# Design review of a minibinder against bacteriohemerythrin

The target is bacteriohemerythrin from Fundidesulfovibrio, a member of a family of helical, iron-containing proteins that bind oxygen. The sequence used may be one domain of the protein.

Target sequence: MPVIQWEERMSVGVYLIDEQHRELVGLINAIDHAVDRGAGRDEVSRYIRRFYDYTTTHFKTEESLMDHATYPEYFTQVREHLDCSLKALEFHRRFVEESDFDLKAFLDYIVAWFINHTVGIDQTLADHLLKRGLQDRMR

The site is an almost entirely helical surface, running from target Arg49 to Glu97, with both hydrophobic and charged side chains. The binder is a 73-residue miniprotein that meets it with its first and third helices.

Starting binder sequence: LKELLDYWRRMLRRFEEIYRALKDAEDAGGGDDGSAASAAAAAAARFYSFEDLLEFKRDMRELLPILLDLLDQ

A model of the two together, with the target as the first chain:
Amino acid sequence: MPVIQWEERMSVGVYLIDEQHRELVGLINAIDHAVDRGAGRDEVSRYIRRFYDYTTTHFKTEESLMDHATYPEYFTQVREHLDCSLKALEFHRRFVEESDFDLKAFLDYIVAWFINHTVGIDQTLADHLLKRGLQDRMR
Amino acid sequence: LKELLDYWRRMLRRFEEIYRALKDAEDAGGGDDGSAASAAAAAAARFYSFEDLLEFKRDMRELLPILLDLLDQ
């Protein structure tokens, strides 16, 4: 059973962002599935690293769509991305160093973060992009 | 590594505060009247630039995968 299921309320209405969010959902569920079936630490580690690498790509994509001169929430978006990246690094350190690291608690955190980020600041970014496009046409 | 992460979290909050100050100074106007309050706001904003914040972002973005690779060793 997936730990997170894609729902249409998670869509922000920008195709590239929605497609990357769907990919992230799949990667989160892949980690959960591996943990649930008792996969070895090497296999779980590969899924976790795949998730970290794609998250970095996704954040770069969103940041490339923003312009600090015209998007008022630019630094808020960047702040959430960098804070998530720092949190992921701390969790990875604990996973590597602590044989009893609670991967389920980590997954719960990531799911909550993903949902809050997607329906929050990512929606604000999507709204900004759509409004900007309409205003640019009137010029 | 814990100390580095704590330092970076504090730096992120500080840079968000600086960003808000830069935007507040920009919104208060260019200070064409030269008032003391307007000059003080403009002076505070001039200690930092948006380019300084972008450089910090780029530096952190480049370092994080290196640290992940080191942890995997």

All structures and effects on binding described here come from prediction, and none has been measured. Every substitution is in the binder, and each design is made from the running best and compared with it.

Design 1. Lys2 goes to Asp, Arg20 to Lys and Phe50 to Ser. Lys2 lies near the like charge of target Arg93, Arg20 has no lasting contact, and Phe50 only grazes target His68. The design scores level with the start, which remains the running best. Asp2 forms a salt bridge with target Arg93, Ser50 touches target Phe75, and Lys20 stays clear of the interface. Turning a repulsion into an ion pair brings no net gain, perhaps because water screens charges at the end of the helix.

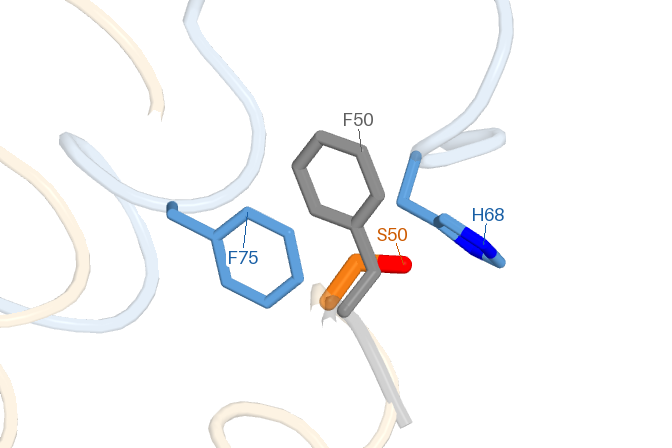
Phe50 to Ser beside target His68 and Phe75, with the old side chain in gray, the new one in orange and target residues in blue. Throughout, dashed lines are the polar contacts of just the one model drawn; the text follows the consensus of the predictions, so the two can differ.

Design 2. Phe15, which rests against target Phe75, becomes Ile, and Leu71, which lies on target His92 and Arg93, becomes Asp. The pair scores far below the running best. The model finds no reliable placement for the binder, so there are no new contacts to read. Losing an aromatic ring and putting a charge in place of a hydrophobic contact are both plausible causes.

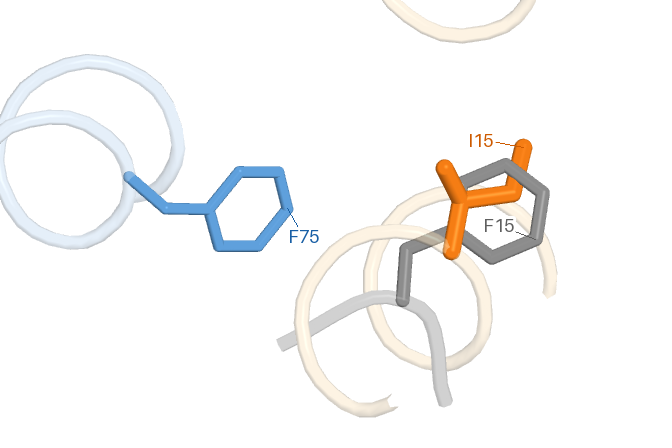
Phe15 to Ile near target Phe75, with the variant overlaid on the earlier pose.

Design 3. The substitutions are Leu5 to His, Phe15 to Val and Asp72 to Gln. Leu5 touches target Leu89, Phe15 touches target Phe75, and Asp72 has a salt bridge to target Arg49 and a hydrogen bond to target His92. Binding is predicted to weaken greatly, and the pose is again uncertain. Shrinking Phe15 is common to this design and the previous one, but the lost charge at 72 or the more polar residue at 5 could also be responsible.

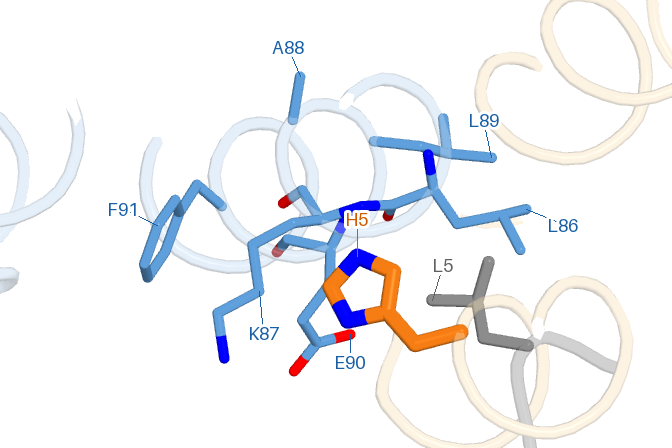
Leu5 to His, overlaid on the earlier pose, with target Leu86 through Phe91.

Design 4. Arg13, which has no stable target contact, changes to Glu, and Phe50, at the fringe of target His68, changes to Trp. The score is essentially unchanged, and neither is kept. Glu13 makes no lasting contact either, while Trp50 leans on target Phe75. Since designs with Ser and Trp fare alike, side-chain size at 50 seems to matter little.

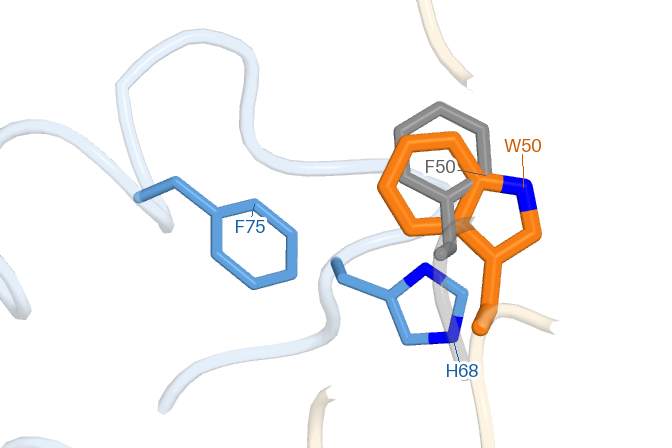
Phe50 to Trp with target His68 and Phe75.

Design 5. Leu54, in contact with target Tyr74, is replaced by Ile. This ties with the running best and is not carried forward. Ile54 touches target His68 and Phe75 instead, apparently trading one modest hydrophobic contact for another of similar worth.

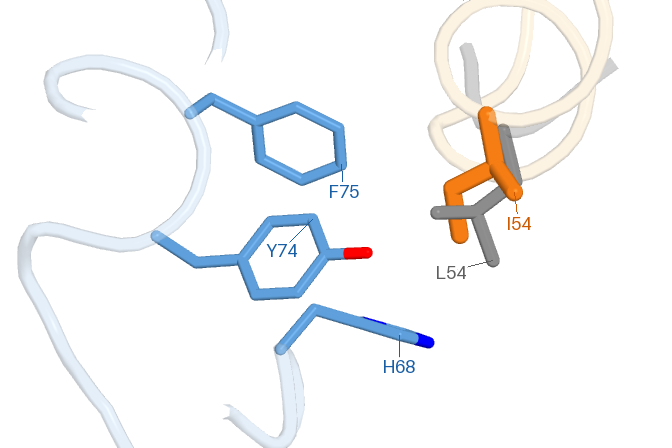
Leu54 to Ile among target His68, Tyr74 and Phe75.

Design 6. Leu5 goes to Phe and Leu68 to Val. Leu5 touches target Leu89, while Leu68 nestles among target Arg49, Tyr52, Leu89 and His92. Predicted binding stays about the same, so the start stands. Phe5 spreads over target Leu89, Glu90 and Arg93, but the shorter Val68 keeps only Leu89. Binder Arg61 also loses touch with target Lys60, and binder Asp72 loses its hydrogen bond to target His92. A gain at 5 may be cancelling a loss at 68, though neither is tested alone.

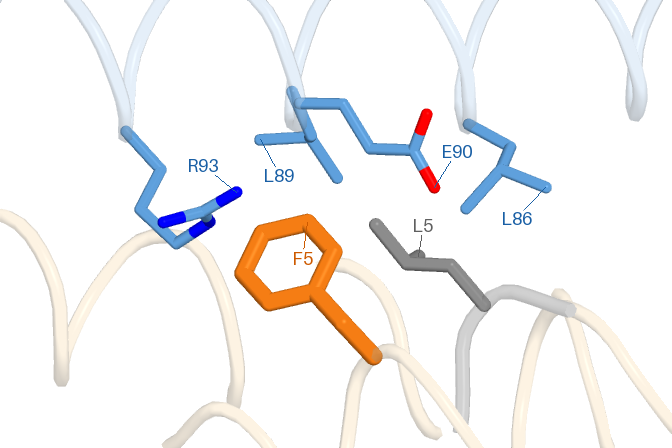
Leu5 to Phe with target Leu86, Leu89, Glu90 and Arg93.

Design 7. Leu71, lying against target His92 and Arg93, becomes Ile. The design is superior by the score and becomes the running best. Ile71 retains those partners and adds target Leu89 and Val96, while binder Trp8 gains contact with target Leu82. As the only substitution, Ile71 earns the credit. It is the same size as Leu, so the likely reason is shape: branching nearer the backbone seems to fit this hydrophobic patch better.

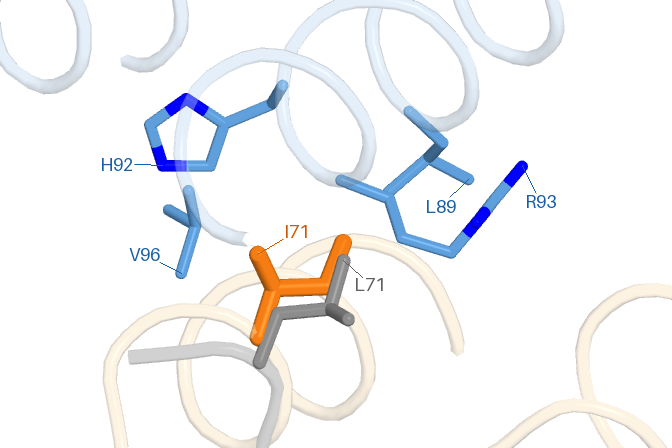
Leu71 to Ile with target Leu89, His92, Arg93 and Val96.

Design 8. Glu16 changes to Arg and Lys57 to Trp. Glu16 lies against target Arg79. Lys57 forms a salt bridge with target Glu63, donates a hydrogen bond to target Tyr74 and runs along target Val78. The result is far inferior by the score, with no dependable pose. Arg16 would put a positive charge beside another, and the bulky Trp57 cannot form the salt bridge, so either could account for the drop.

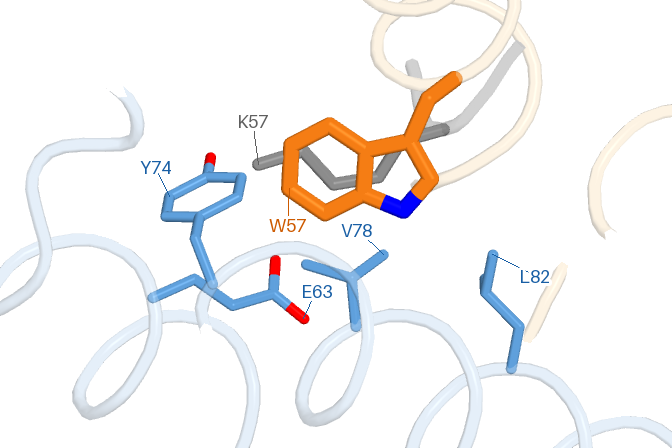
Lys57 to Trp, overlaid on the earlier pose, with target Glu63, Tyr74, Val78 and Leu82.

Design 9. Leu5 becomes Gln and Leu67 becomes Phe, and both leucines touch target Leu89. These substitutions are predicted to weaken binding. Gln5 hydrogen-bonds to the backbone of target Leu89 and to target Arg93 and touches target Glu90, while Phe67 stays on Leu89. Binder Trp8 loses target Leu82, and binder Lys2 sits near the like charge of target Arg93. The new hydrogen bonds may not repay the lost hydrophobic cover on target Leu89, or the larger Phe67 may disturb the fit.

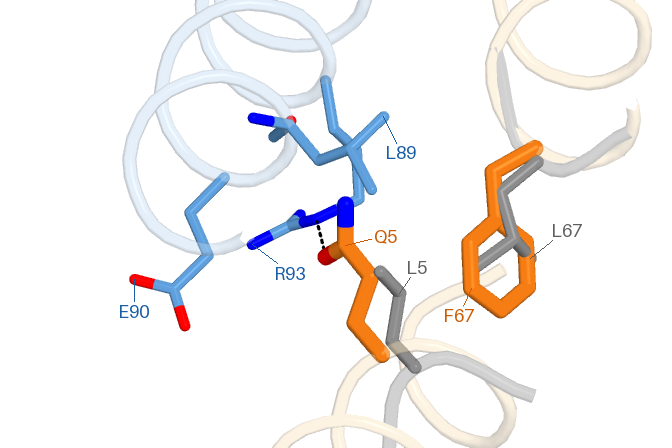
Leu5 to Gln and Leu67 to Phe with target Leu89, Glu90 and Arg93.

Design 10. Phe50 goes to Gln, Leu53 to Lys and Ile71 to Lys. In the running best, Phe50 and Leu53 both touch target Phe75, and Ile71 sits among target Leu89, His92, Arg93 and Val96. The design scores far below it, and the binder cannot be placed with confidence. Position 50 has already tolerated a polar residue, so suspicion falls on the lysines. Both put charge on hydrophobic surface, and Lys71 would also approach target Arg93.

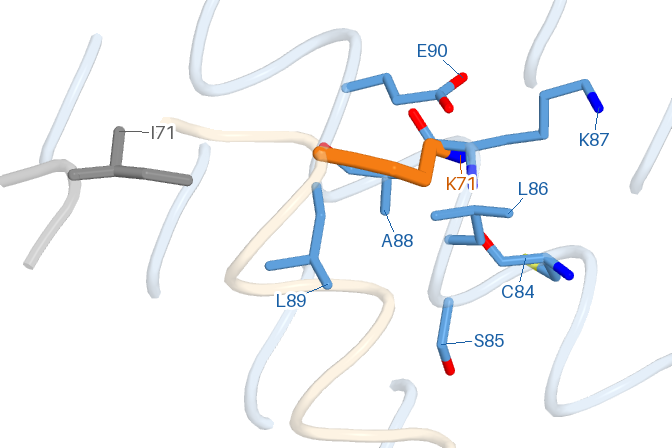
Ile71 to Lys, overlaid on the earlier pose, with target Cys84 through Glu90.

Design 11. Trp8 is replaced by Val and Leu64 by Thr. Trp8 covers target Leu82, Ser85 and Leu86, and Leu64 meets target Thr56, Ser85 and Leu89. By the score, this design is inferior. Val8 reaches only target Leu86, and Thr64 only target Leu89. Shortening both side chains probably leaves the middle of the interface underfilled.

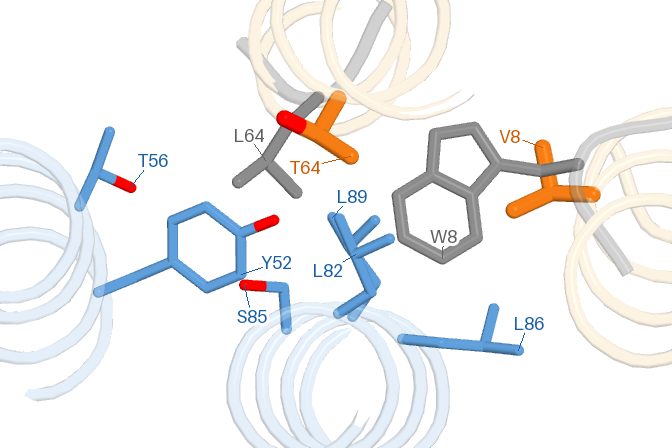
Leu64 to Thr and Trp8 to Val with target Tyr52, Thr56, Leu82, Ser85, Leu86 and Leu89.

Design 12. Leu5, on target Leu89, changes to Tyr, and Phe50, on target Phe75, changes to Ile. The score falls below the running best. Ile50 touches target His68 and Phe75, but Tyr5 leaves target Leu89 for Glu90. Binder Trp8 loses target Leu82 and Ser85, and binder Arg9 leaves target Leu86 and nears the like charge of Lys87, although binder Lys23 gains a salt bridge to target Glu73. Phe at 5 kept its hold on target Leu89, so the added hydroxyl may be displacing the ring and shifting the first helix.

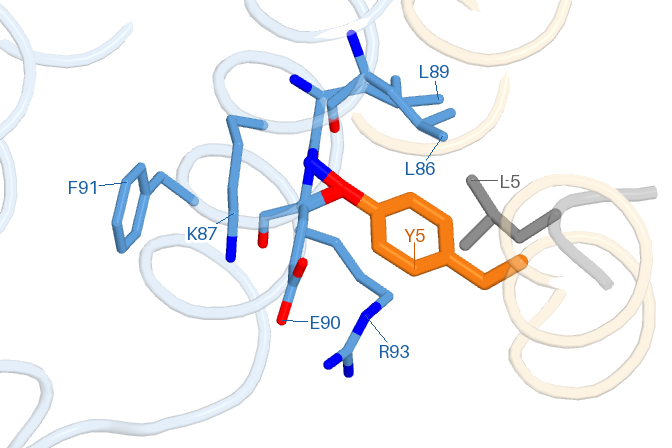
Leu5 to Tyr with target Leu86, Leu89, Glu90 and Arg93.

Design 13. The substitutions are Tyr19 to Asn, Phe50 to Lys and Asp72 to Glu. Tyr19 and Phe50 touch target Phe75, Tyr19 also hydrogen-bonds to target Thr76, and Asp72 pairs with target Arg49 and His92. Together they are predicted to strengthen binding, and all three join Ile71 in the running best. Asn19 and Lys50 preserve the old contacts, and Glu72 keeps the salt bridge while resting against target His92. The first helix adjusts: binder Lys2, Leu5 and Leu12 gain target Arg93, Glu90 and Arg79 respectively, while binder Trp8 and Arg9 lose some contact. These shifts do not clearly explain the gain, and no one substitution can claim it.

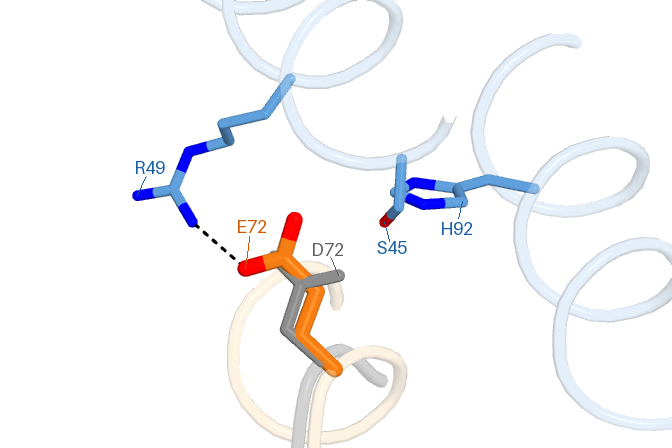
Asp72 to Glu with target Ser45, Arg49 and His92.

Design 14. Leu5 goes to Gln, Phe15 to Tyr and Glu72 to Lys. Leu5 touches target Leu89, Glu90 and Arg93, Phe15 fits among target Phe75, Val78 and Arg79, and Glu72 has its salt bridge to target Arg49 and rests on target His92. A large loss of binding is predicted, and no trustworthy pose emerges. Lys72 would face the positive target Arg49, Tyr15 would bring a hydroxyl into a largely hydrophobic spot, and Gln5 has already appeared in an inferior design. Their shares cannot be separated.

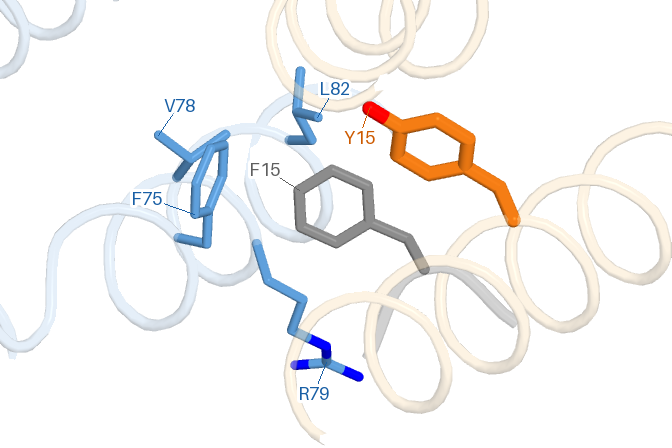
Phe15 to Tyr, overlaid on the earlier pose, with target Phe75, Val78, Arg79 and Leu82.

Design 15. Lys23, which forms a salt bridge with Glu73 in a target loop, becomes Val. The design scores below the running best. Val23 is short and uncharged and makes no stable target contact. With nothing else substituted, the lost ion pair is the likeliest cause.

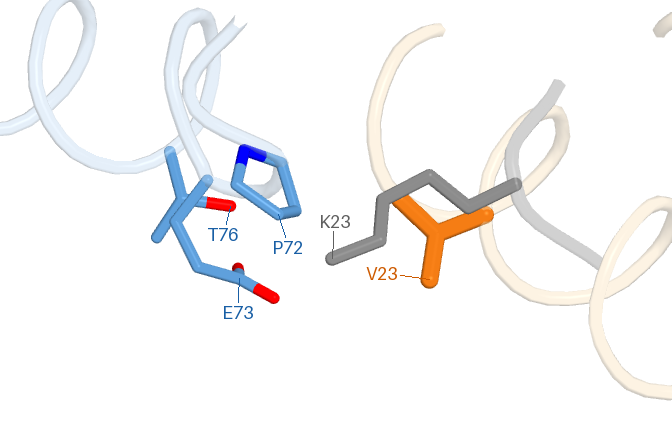
Lys23 to Val near target Pro72, Glu73 and Thr76.

Design 16. Leu54 changes to Ile, Arg61 to Lys and Ile71 to Val. Leu54 touches target Phe75, Arg61 pairs with target Glu63 and lies along target Leu82, and Ile71 contacts target Leu89, His92, Arg93 and Val96. The combination is inferior by the score. The binder takes a different pose, in which none of the new residues holds a lasting target contact. Ile54 was neutral alone, which points toward the reduced reach of Lys61 or Val71, although the changed pose makes this tentative.

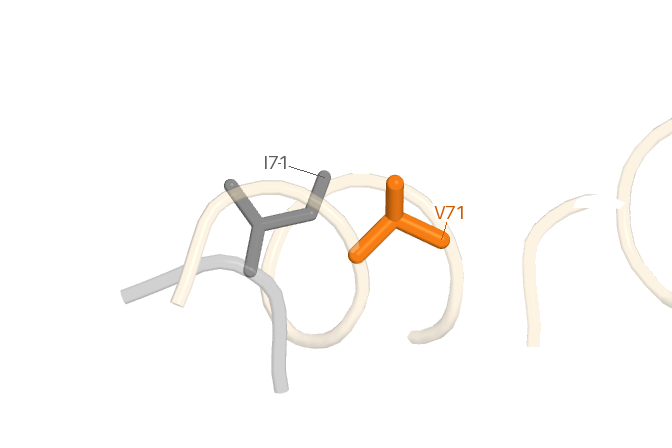
Ile71 to Val, with the old binder overlaid on the new pose and no target residue near enough to draw.

Design 17. Lys2, resting against target Arg93, is replaced by Glu. The score hardly moves, and Lys2 stays. Glu2 makes a salt bridge with target Arg93. Binder Trp8 and Arg9 gain hydrophobic contacts, while binder Leu5, Leu12 and Met60 lose some contact. As with Asp in design 1, an ion pair at this probably exposed position seems to be worth little.

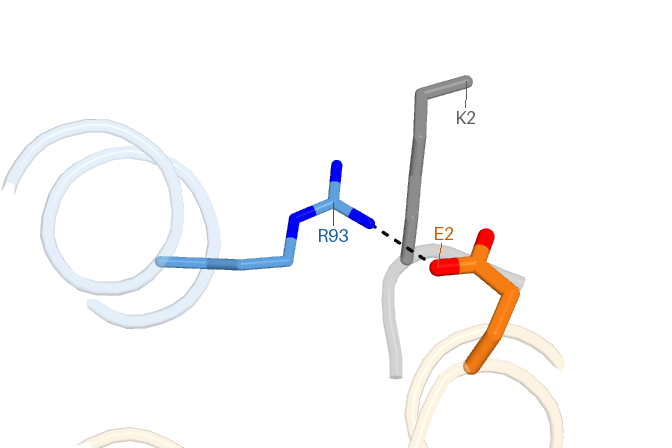
Lys2 to Glu with target Arg93.

Design 18. Leu5 becomes Phe and Leu64 becomes Gln. Leu5 touches target Leu89, Glu90 and Arg93, and Leu64 touches target Leu86 and Leu89. The design scores above the running best and takes its place. Phe5 adds target Leu86 to its partners, and Gln64 hydrogen-bonds to target Tyr52 and Thr56. Binder Trp8 gains target Ser85 and Leu89, and binder Arg9 forms a salt bridge with target Glu90, while binder Lys2, Met60 and Glu72 give up some packing. Plausibly the ring covers the target's leucines while Gln reaches hydroxyl groups that the shorter Thr of design 11 did not bond to. Neither substitution is isolated.

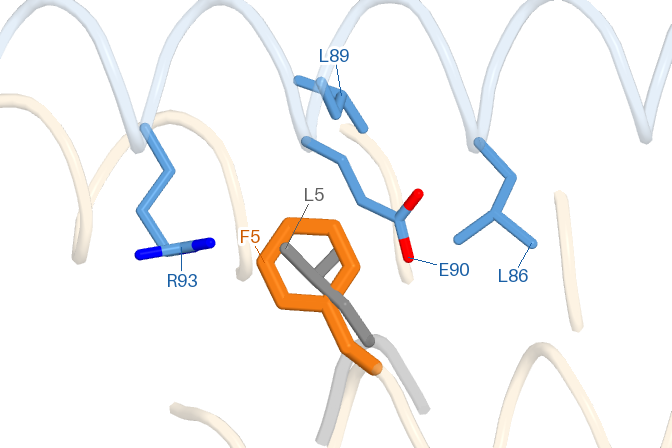
Leu5 to Phe with target Leu86, Leu89, Glu90 and Arg93.

Design 18 is the best overall. It carries Leu5 to Phe, Tyr19 to Asn, Phe50 to Lys, Leu64 to Gln, Leu71 to Ile and Asp72 to Glu. It scores far above the start, and its interface is predicted with confidence.

Final binder sequence: LKELFDYWRRMLRRFEEINRALKDAEDAGGGDDGSAASAAAAAAARFYSKEDLLEFKRDMRELQPILLDLIEQ

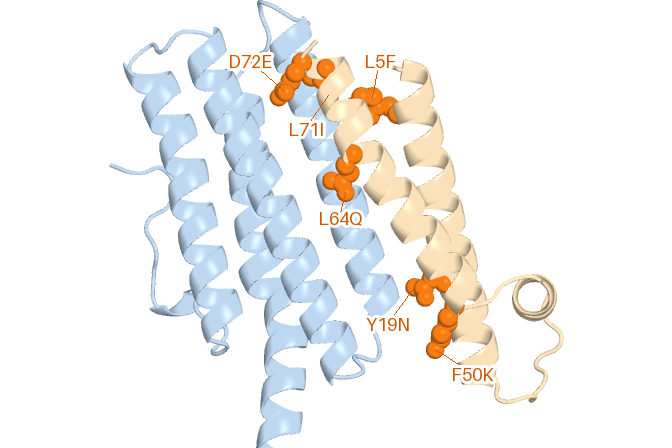
The whole final complex, with the target in pale blue, the binder in pale orange and side chains that differ from the start as orange spheres.

The predictions favor a binder that covers the target's hydrophobic strip from Phe75 through Leu82, Leu86 and Leu89 to Val96. Binder Phe15, Leu53 and Leu54 gather around target Phe75, Leu12 and Met60 cover target Leu82, and Phe5, Trp8, Leu67 and Leu68 surround target Leu89. Ile at binder position 71 is the one gain traced to a single substitution. Every design that replaces Phe15 scores far lower, though always alongside other changes.

Around that strip, the predictions favor complementary polar residues: binder Lys23 for target Glu73, Lys57 and Arg61 for target Glu63, Glu16 for target Arg79, and Glu72 for target Arg49. Of these, only Lys23 is tested alone. Binder Gln64 suits target Tyr52 and Thr56, at least in the company of Phe5, and Asn suffices at 19. Positions 2, 13, 20 and 50 appear permissive.

On the evidence of mostly combined substitutions, the predictions argue against charge at binder positions 53 and 71, positive residues at 16 and 72, Trp at 57, His, Gln or Tyr at 5, and small side chains at 8, 15 and 64. A new salt bridge or hydrogen bond does not by itself ensure stronger predicted binding, so the hydrophobic cover is best kept intact while polar contacts are added.